# A minibinder against a DUF11 domain-containing protein

An arginine stands on one strand of the target, two positions from a lysine, with hydrophobic side chains on other strands of the site. The target is a DUF11 domain-containing protein from Campylobacterales, and the binder is a helical, 64-residue minibinder.

Target: MFKKIVMGMSLSFLFLSAQQPVKGISLTKTVFEEKTIWDKIHGAVQKVVPATKVNKNAILIYVNQVTNYSNQTKKNIVIDNPIPKGTVYIPKSARCEGGCQIYYSIDGGKSFKKQEELFVIYGTAKRVPNGSEYSHIKFVFPQLIPYKKVRMAFKSRVK

Starting binder: DDEDDDEFEEELERLMRQLYEARKAARRGEANAADDIFFVFMKILDLFERNGKDKFVLYLFIFI

Computed backbone of the complex, before any changes:
């Protein structure tokens, strides 16, 4: 029986700019496009496909995968994600597995704060940042036990 | 082998049902629905990767 096994060379593998990893840790990055289509039965529904050619206003989902290929627990694994140029972060879209902590920057990565501590100061008041003001998202995994795989994701919109 | 494909299809169907229910919960405003959508989506991605099908991913859920 002939099986069409798509080689493990997915589009995600081609998108990778491998960071210098912690020894025994692998980081993989994949980008999907979330499309809204009209379904006659359900109305507006979402369809998620690998990102290839994206147009203005496309919604992109960035998925990072971290795997511990070693037999040792790794601690304080930090994954820093610049918001891609030409896109706007979608607030409240960041998620992660495995007891992850999420931090955000609105100053080009100079400082990072938890969501509830993140404000834009103006005069004597403050406000919640809008999506265009986010510059980076940092995911922190306090620990990653041997052979564990965890994922994190966020969304942006192409300007 | 067809047996491997049957297991893949069965698990995918189960995960798609979970995703559908999480989307319904999100439309009702339930607090954990967005997290549930994320976790089920990650399980679907893992299923595709393990079975060498990562370029054929197609998902549906209700716009939130």
């Amino acid at each position: 029986m002939f099986k069409k096994i798509v080689m493990g060379m997915s589009l995600s593998f081609l998108f990778l700019s491998a960071q210098q990893p912690v020894k025994g840790i692998s980081l993989t990055k994949t980008v999907f496009e979330e499309k809204t289509i009209w379904d006659k039965i359900h109305g507006a529904v979402q369809k998620v496909v690998p990102a290839t050619k994206v147009n203005k206003n496309a919604i992109l989902i960035y998925v990072n995968q971290v795997t511990n290929y070693s037999n040792q627990t790794k601690k304080n694994i930090v994954i820093d994600n610049p918001i891609p140029k030409g896109t706007v972060y979608i607030p409240k879209s960041a998620r992660c597995e495995g007891g992850c902590q999420i931090y955000y920057s609105i100053d080009g990565g100079k400082s990072f704060k938890k969501q509830e501590e993140l404000f834009v100061i103006y005069g004597t008041a403050k406000r919640v940042p809008n999506g265009s003001e986010y510059s980076h998202i940092k995911f922190v995994f306090p620990q990653l036990i041997p052979y564990k795989k965890v994922r994190m994701a966020f969304k942006s919109r192409v300007k | 082998d067809d047996e491997d494909d049957d297991e893949f299809e069965e698990e995918l169907e189960r995960l798609m049902r979970q995703l559908y229910e999480a989307r319904k919960a999100a439309r009702r405003g339930e607090a954990n629905a967005a997290d549930d959508i994320f976790f089920v989506f990650m399980k679907i991605l893992d299923l595709f990767e393990r079975n060498g099908k990562d370029k054929f991913v197609l998902y549906l859920f209700i716009f939130i």

Every structure here, and every gain, loss or tie, is a computational estimate rather than a measurement. Edits always refer to the binder, and each variant is compared with the parent, the best design so far. The starting binder has no reliable pose on the target.

## 1. Phe38Ser/Asp46Met/Phe63Pro

Two edits fall in helix 2 and one in the terminal loop, all without assignable contacts. With these in place, binding is expected to decrease. The pose remains uncertain, so contacts offer no explanation.

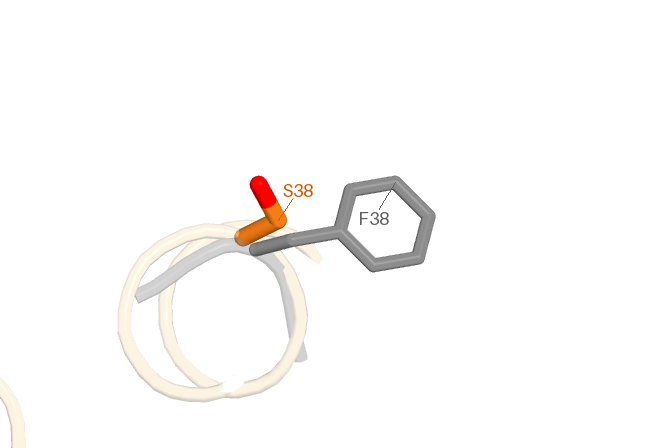
Phe38Ser, with the old binder laid onto the new pose and no target residue in range; close-ups show old side chains gray, new ones orange and target residues blue. In every panel, a dashed line is a polar contact in that particular model; the text counts only contacts that most of the models share.

## 2. Phe39Arg/Phe56Glu/Phe61Leu

Three phenylalanines without known partners are replaced, one in helix 2 and two in helix 3. Predicted affinity is similar to the parent's. No dependable pose emerges, and the starting binder remains the parent.

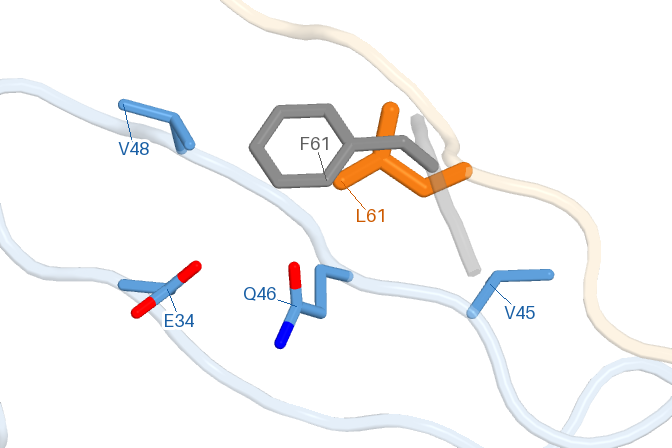
Phe61Leu with target Glu34, Val45, Gln46 and Val48.

## 3. Arg23Tyr/Lys55Tyr/Phe63Tyr

Tyrosines enter helix 1, helix 3 and the terminal loop, where the old residues have no defined contacts. The edits make a far better predicted binder, which becomes the parent.

A credible pose appears. Tyr23 hydrogen-bonds to target Glu34 and packs against Gln46. Tyr55 rests on target Thr30 and Phe32 and hydrogen-bonds to Arg151. Tyr63 pairs its backbone with target Met1 and contacts the first three target residues, His42 and Val45. Tyrosine offers both a packing ring and a hydroxyl, which plausibly suits this mixed surface, though the three edits share the credit.

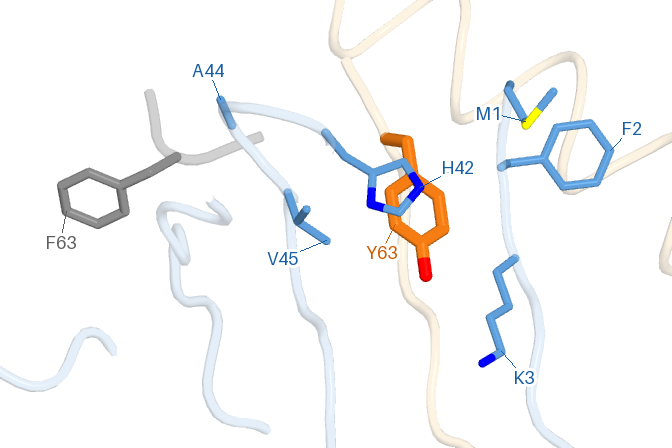
Phe63Tyr, with the old binder laid onto the new pose, beside target Met1, Phe2, Lys3, His42 and Val45.

## 4. Glu49Tyr/Phe56Tyr/Leu58Ile/Tyr63Val

Glu49, in helix 2, forms salt bridges with target Lys149 and Arg151 and a hydrogen bond with Gln65. Phe56 touches target Phe13 and Leu14, Leu58 meets target Phe32, and Tyr63 holds the contacts just described. The prediction is a large setback. The pose dissolves, perhaps because charge pairing and packing are disturbed together.

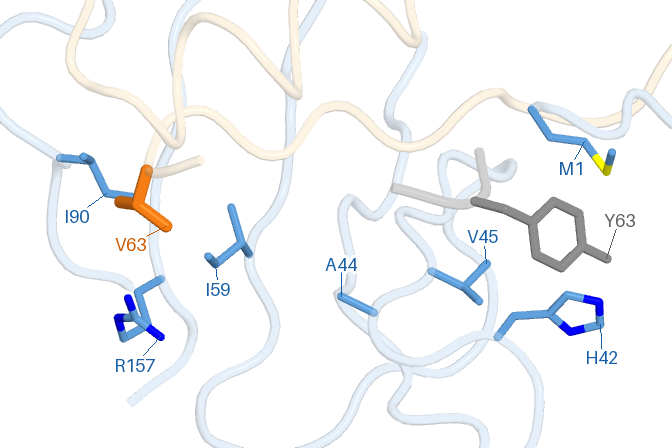
Tyr63Val, laid onto the parent's pose, with target Met1, His42, Ala44 and Val45.

## 5. Arg17Lys/Asp46Glu/Leu58Phe

Arg17, in helix 1, leans on target Phe2, Asp46 pairs with target Lys149 and Arg151, and Leu58 touches target Phe32. The bottom line is much poorer predicted binding.

Glu46 keeps both salt bridges, but the pose shifts. Lys17 has no steady partner, Phe58 only grazes target Val49, and binder Tyr20 leaves the target's N-terminus. The larger ring may fit poorly in leucine's place.

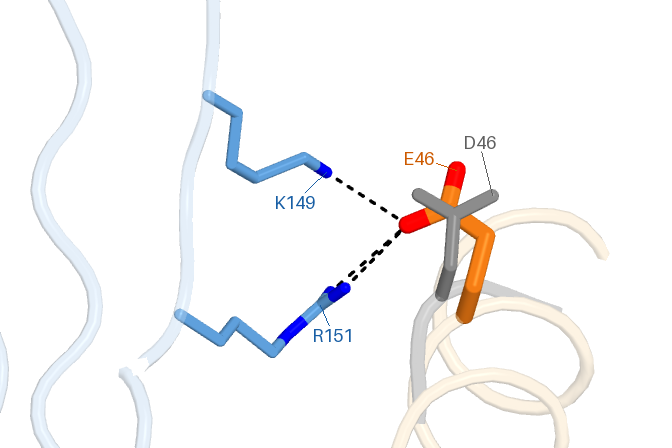
Asp46Glu with target Lys149 and Arg151.

## 6. Met16Leu/Leu60Met/Phe61Leu

Met16, in helix 1, contacts target Phe2 and Lys4. In helix 3, Leu60 packs and pairs backbones with target Val48, while Phe61 pairs backbones with target Lys3 and also touches Ile5, Val45 and Lys47. Modelled binding is diminished.

In a shifted pose, both new leucines lack steady contacts and Met60 moves to target Lys4. New packing by binder Tyr20 and Tyr23 apparently does not make up for the losses.

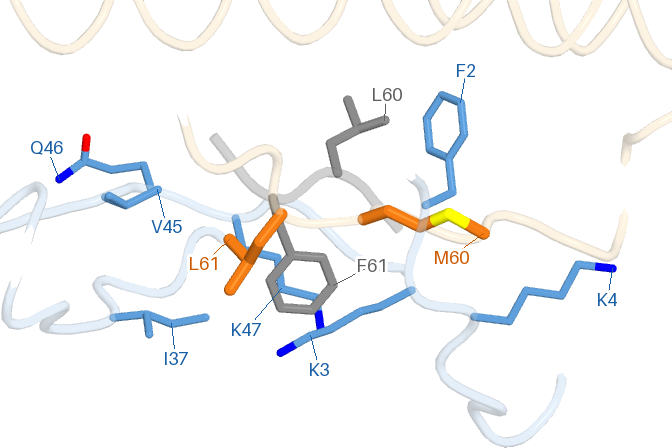
Phe61Leu/Leu60Met with target Lys3, Lys4, Val45 and Lys47.

## 7. Arg17Leu/Glu49Thr/Phe56Tyr/Phe61Trp

Arg17, Phe56 and Phe61 all contact the target's N-terminal segment, and Glu49 pairs with target Lys149 and Arg151. With these edits, binding is expected to fall sharply. No reliable pose survives. Threonine cannot supply the salt bridges, and tryptophan may be too bulky at position 61.

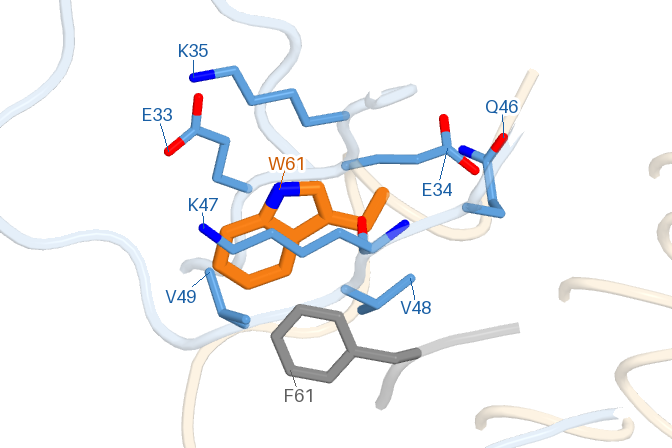
Phe61Trp, laid onto the parent's pose, with target Glu34, Gln46, Lys47 and Val48.

## 8. Glu9Pro/Leu58Met/Phe61Leu

Glu9, in helix 1, forms a salt bridge with target Lys4. Leu58 rests on target Phe32, and Phe61 on a patch including target Val45 and Lys47. Predicted affinity is far lower, and the placement becomes uncertain. Proline removes a charge and may distort the helix, while the other edits reshape hydrophobic contacts.

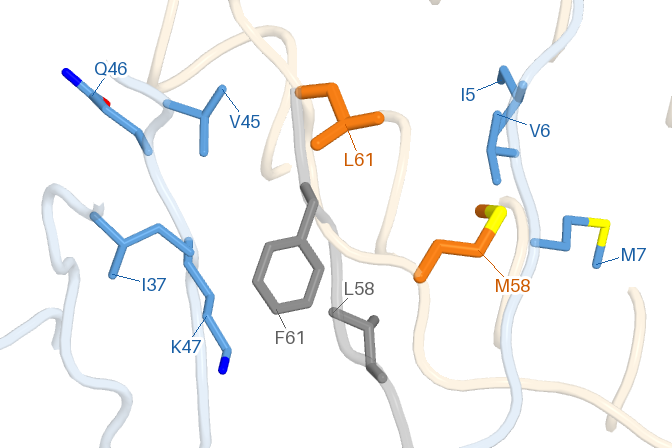
Phe61Leu/Leu58Met with target Ile5, Ile37, Val45 and Lys47.

## 9. Asp2Phe/Tyr20Asp/Arg27Lys/Tyr59Thr

Asp2, in the opening loop, has no steady contact. In helix 1, Tyr20 hydrogen-bonds to the backbone of target Met1 and packs against Met1 and Phe2, while Arg27 brushes target Ala44. Tyr59, in helix 3, pairs backbones with target Ile5 and touches Ile5, Val49 and Pro50. The edits yield a better predicted binder, the new parent.

Of the new residues, only Thr59 has a steady contact, with target Val49. Elsewhere, binder Leu58 gains target Val48, Phe61 gains target Ile37, and Ile64 gains target Gln46. Trading N-terminal contacts for closer packing on the strands may explain the gain.

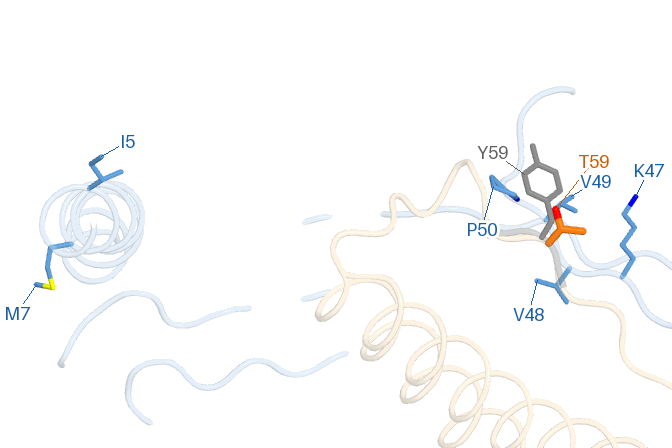
Tyr59Thr with target Ile5, Val49 and Pro50.

## 10. Met42Phe/Asp46Val/Leu60Phe

Met42, in helix 2, packs against target Val63 and Arg151 and makes a backbone hydrogen bond to the arginine. Asp46 pairs with target Lys149 and Arg151, despite the nearby like charge of Glu97, and Leu60 lies against target Val48. The calculation gives a major setback, with no trustworthy pose. Valine forfeits the salt bridges, and the rings may crowd the interface.

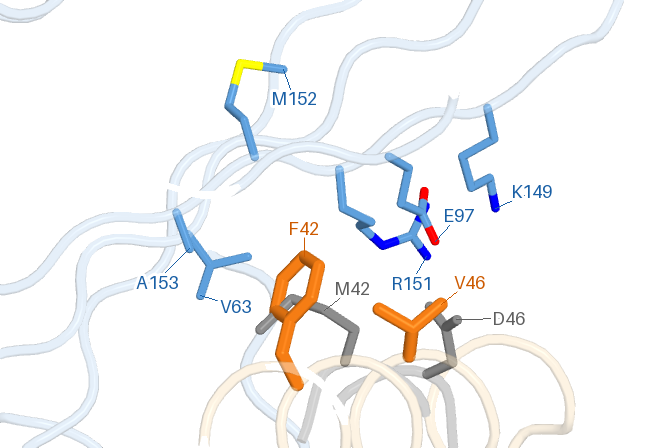
Met42Phe/Asp46Val with target Val63, Glu97, Lys149 and Arg151.

## 11. Asp35Glu/Leu58Gly/Ile62Met

Asp35, in helix 2, forms a salt bridge with target Arg95. Leu58 covers target Phe32 and Val48, and loop residue Ile62 packs and pairs backbones with target Gln46. Predicted binding comes out much poorer.

Glu35 keeps its bridge, but Gly58 and Met62 lack steady contacts and the pose moves. Glycine leaves nothing to pack against the target and can loosen a helix, making it a plausible contributor.

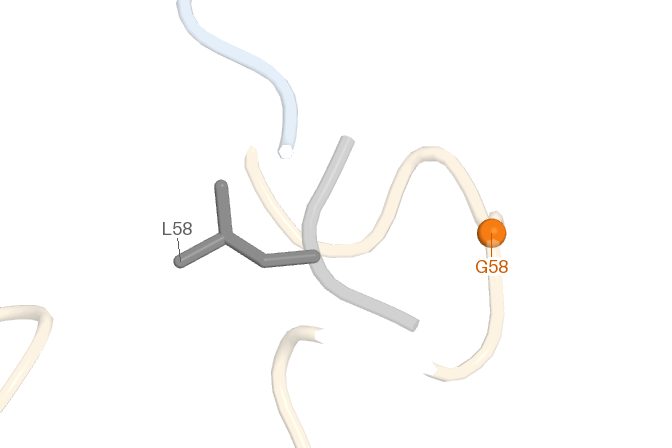
Leu58Gly, with the old binder laid onto the new pose and no target residue close enough to draw.

## 12. Val40Thr/Val57Asn/Ile62Leu/Ile64Val

The valines, in helices 2 and 3, have no steady target contacts. Ile62 and Ile64 both touch target Gln46, and Ile64 also reaches Ala44. Computed binding is weakened.

Leu62 preserves the old contacts, but the shorter Val64 loses target Ala44. Binder Leu58 loses target Val48 and Tyr55 its hydrogen bond, while Thr59 gains target Lys47. Thinner packing may contribute, as may the polar replacements' effect on the binder's fold.

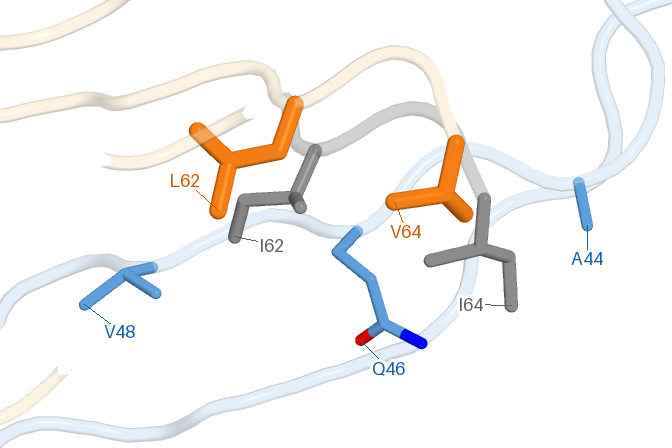
Ile62Leu/Ile64Val with target Ala44, Gln46 and Val48.

## 13. Phe41Tyr/Asp46Gln/Tyr55Arg

Phe41, in helix 2, sits on target Phe32 and Val48. Asp46 pairs with target Lys149 and Arg151, and Tyr55 contacts target Thr30, Phe32 and Arg151. Binding is expected to drop steeply with these changes, and no convincing pose remains. Removing an acid while adding an arginine probably suits the target's basic pair poorly.

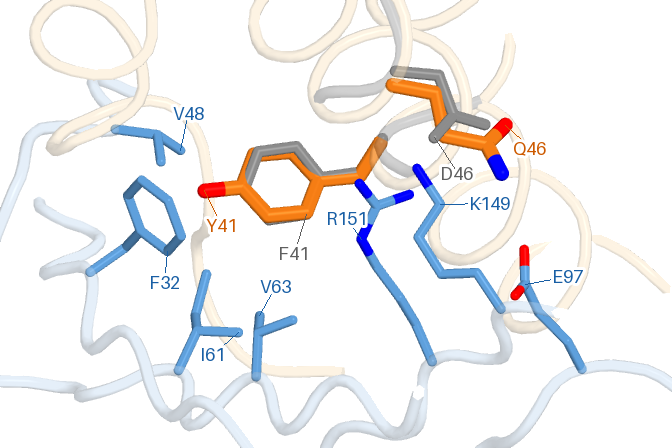
Asp46Gln/Phe41Tyr, laid onto the parent's pose, with target Phe32, Val48, Lys149 and Arg151.

## 14. Glu49Trp/Thr59Trp/Tyr63Asn

Glu49 bridges target Lys149 and Arg151, Thr59 touches target Val49, and Tyr63 rests on target His42 and Val45. Predicted affinity is much lower than the parent's. The pose is lost, possibly through the missing acid and the bulk of two tryptophans.

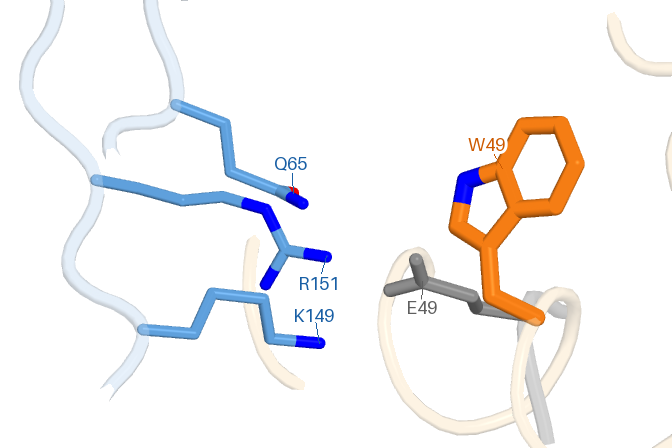
Glu49Trp, laid onto the parent's pose, with target Gln65, Lys149 and Arg151.

## 15. Glu49Leu/Tyr55Phe/Phe61Trp

Glu49 and the Tyr55 hydroxyl both engage target Arg151, while Phe61 covers target Ile37, Val45 and Lys47. The edits make a far poorer predicted binder with no settled pose. Every replacement of Glu49 so far accompanies this result, which suggests its charge matters, although other edits always come along.

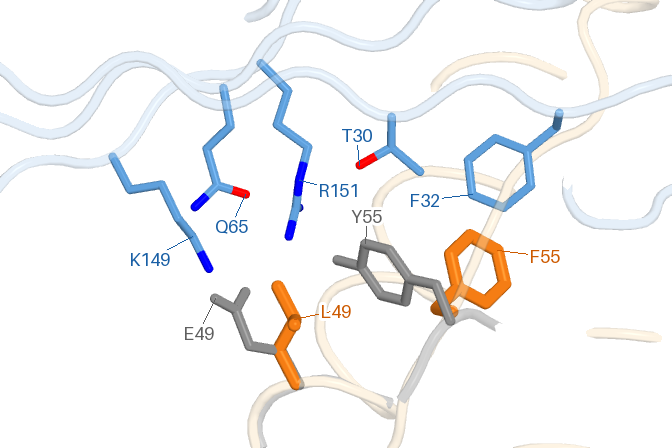
Glu49Leu/Tyr55Phe, laid onto the parent's pose, with target Thr30, Phe32, Lys149 and Arg151.

## 16. Met42Ile/Leu58Lys/Phe61Met/Ile64Val

All four old residues provide packing: Met42 on target Val63 and Arg151, Leu58 on target Phe32 and Val48, Phe61 on target Ile37, Val45 and Lys47, and Ile64 on target Ala44 and Gln46. In sum, this is a large predicted setback.

Ile42 keeps only target Arg151, Met61 loses target Ile37, and Val64 makes faint contact. Lys58 leaves the hydrophobic patch, which probably accommodates a charge poorly.

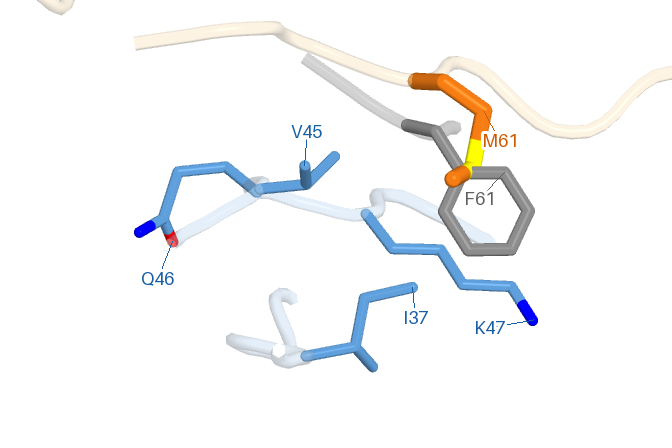
Phe61Met with target Ile37, Val45, Gln46 and Lys47.

## 17. Tyr23Asn/Met42Tyr/Phe61Trp

Tyr23 engages target Glu34 and Gln46, Met42 lies against target Val63 and Arg151, and Phe61 covers the patch around target Val45. The result is much poorer predicted binding, without a dependable pose. Asparagine may be too short to replace tyrosine, and the enlarged side chains may not fit.

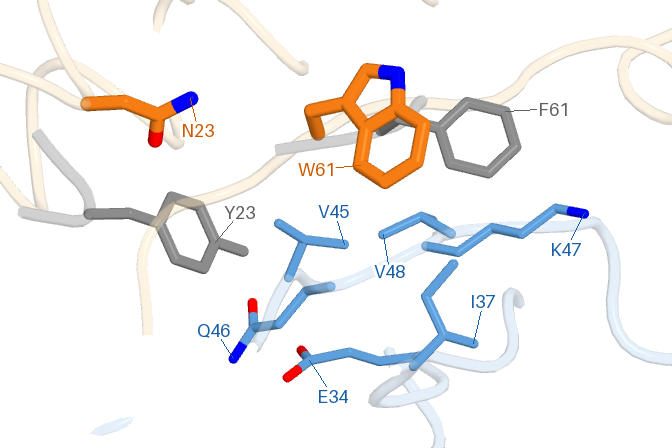
Phe61Trp/Tyr23Asn with target Glu34, Ile37, Val45 and Gln46.

## 18. Leu12Ala/Phe56Ala/Leu60Arg

Leu12, in helix 1, has no steady target contact. Phe56 now only skims target Pro50, and Leu60 packs and pairs backbones with target Val48. Modelled binding is enhanced, and the edits are kept.

Ala56 still skims target Pro50, while Ala12 and Arg60 have no steady partners. The gains lie in helix 1: Asp20 forms a salt bridge with target Lys47, Tyr23 reaches target Val48, and Lys27 hydrogen-bonds to the backbone of target Ala44. The effect is probably indirect. Binder Met42 loses target Val63, Leu58 loses target Val48, and Tyr55 loses its hydrogen bond, so those contacts appear dispensable here.

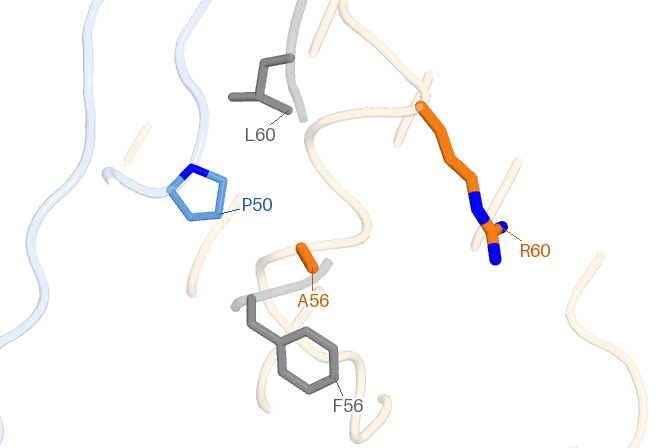
Leu60Arg/Phe56Ala, with the old binder laid onto the new pose, beside target Pro50.

## The resulting design

The best design is variant 18, which also carries the edits of variants 3 and 9. It has a confidently modelled interface and is predicted to bind far better than the start.

Final binder: DFEDDDEFEEEAERLMRQLDEAYKAAKRGEANAADDIFFVFMKILDLFERNGKDYAVLTRFIYI

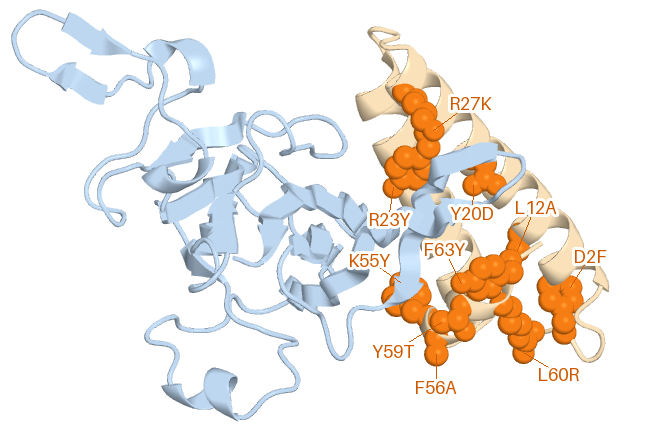
The final complex, with the target pale blue, the binder pale orange and side chains that differ from the start as orange spheres.

## What this target wants

The predictions favor acids facing the target's basic residues: binder Asp46 and Glu49 at Lys149 and Arg151, Asp35 at Arg95, and Asp20 at Lys47. They also favor hydrophobic cover for target Phe32, supplied by binder Phe41, Leu45, Tyr55 and Leu58. Binder Tyr23 combines packing with a hydrogen bond to target Glu34, Met42 lies against target Arg151, and Phe38 spans the target's Arg95 to Glu97 loop, Met152 and Ala153. Binder Thr59, Ile62 and Tyr63 extend the packing over target Val49 and Ile37.

The predictions disfavor removing the acids at binder positions 46 and 49, replacing Leu58, putting aromatic rings at 42, or using tryptophan at 61, although Phe61 has no steady contact in the final model. Contacts with the target's N-terminal segment appear unnecessary. Because every variant combines edits, each of these preferences remains an inference.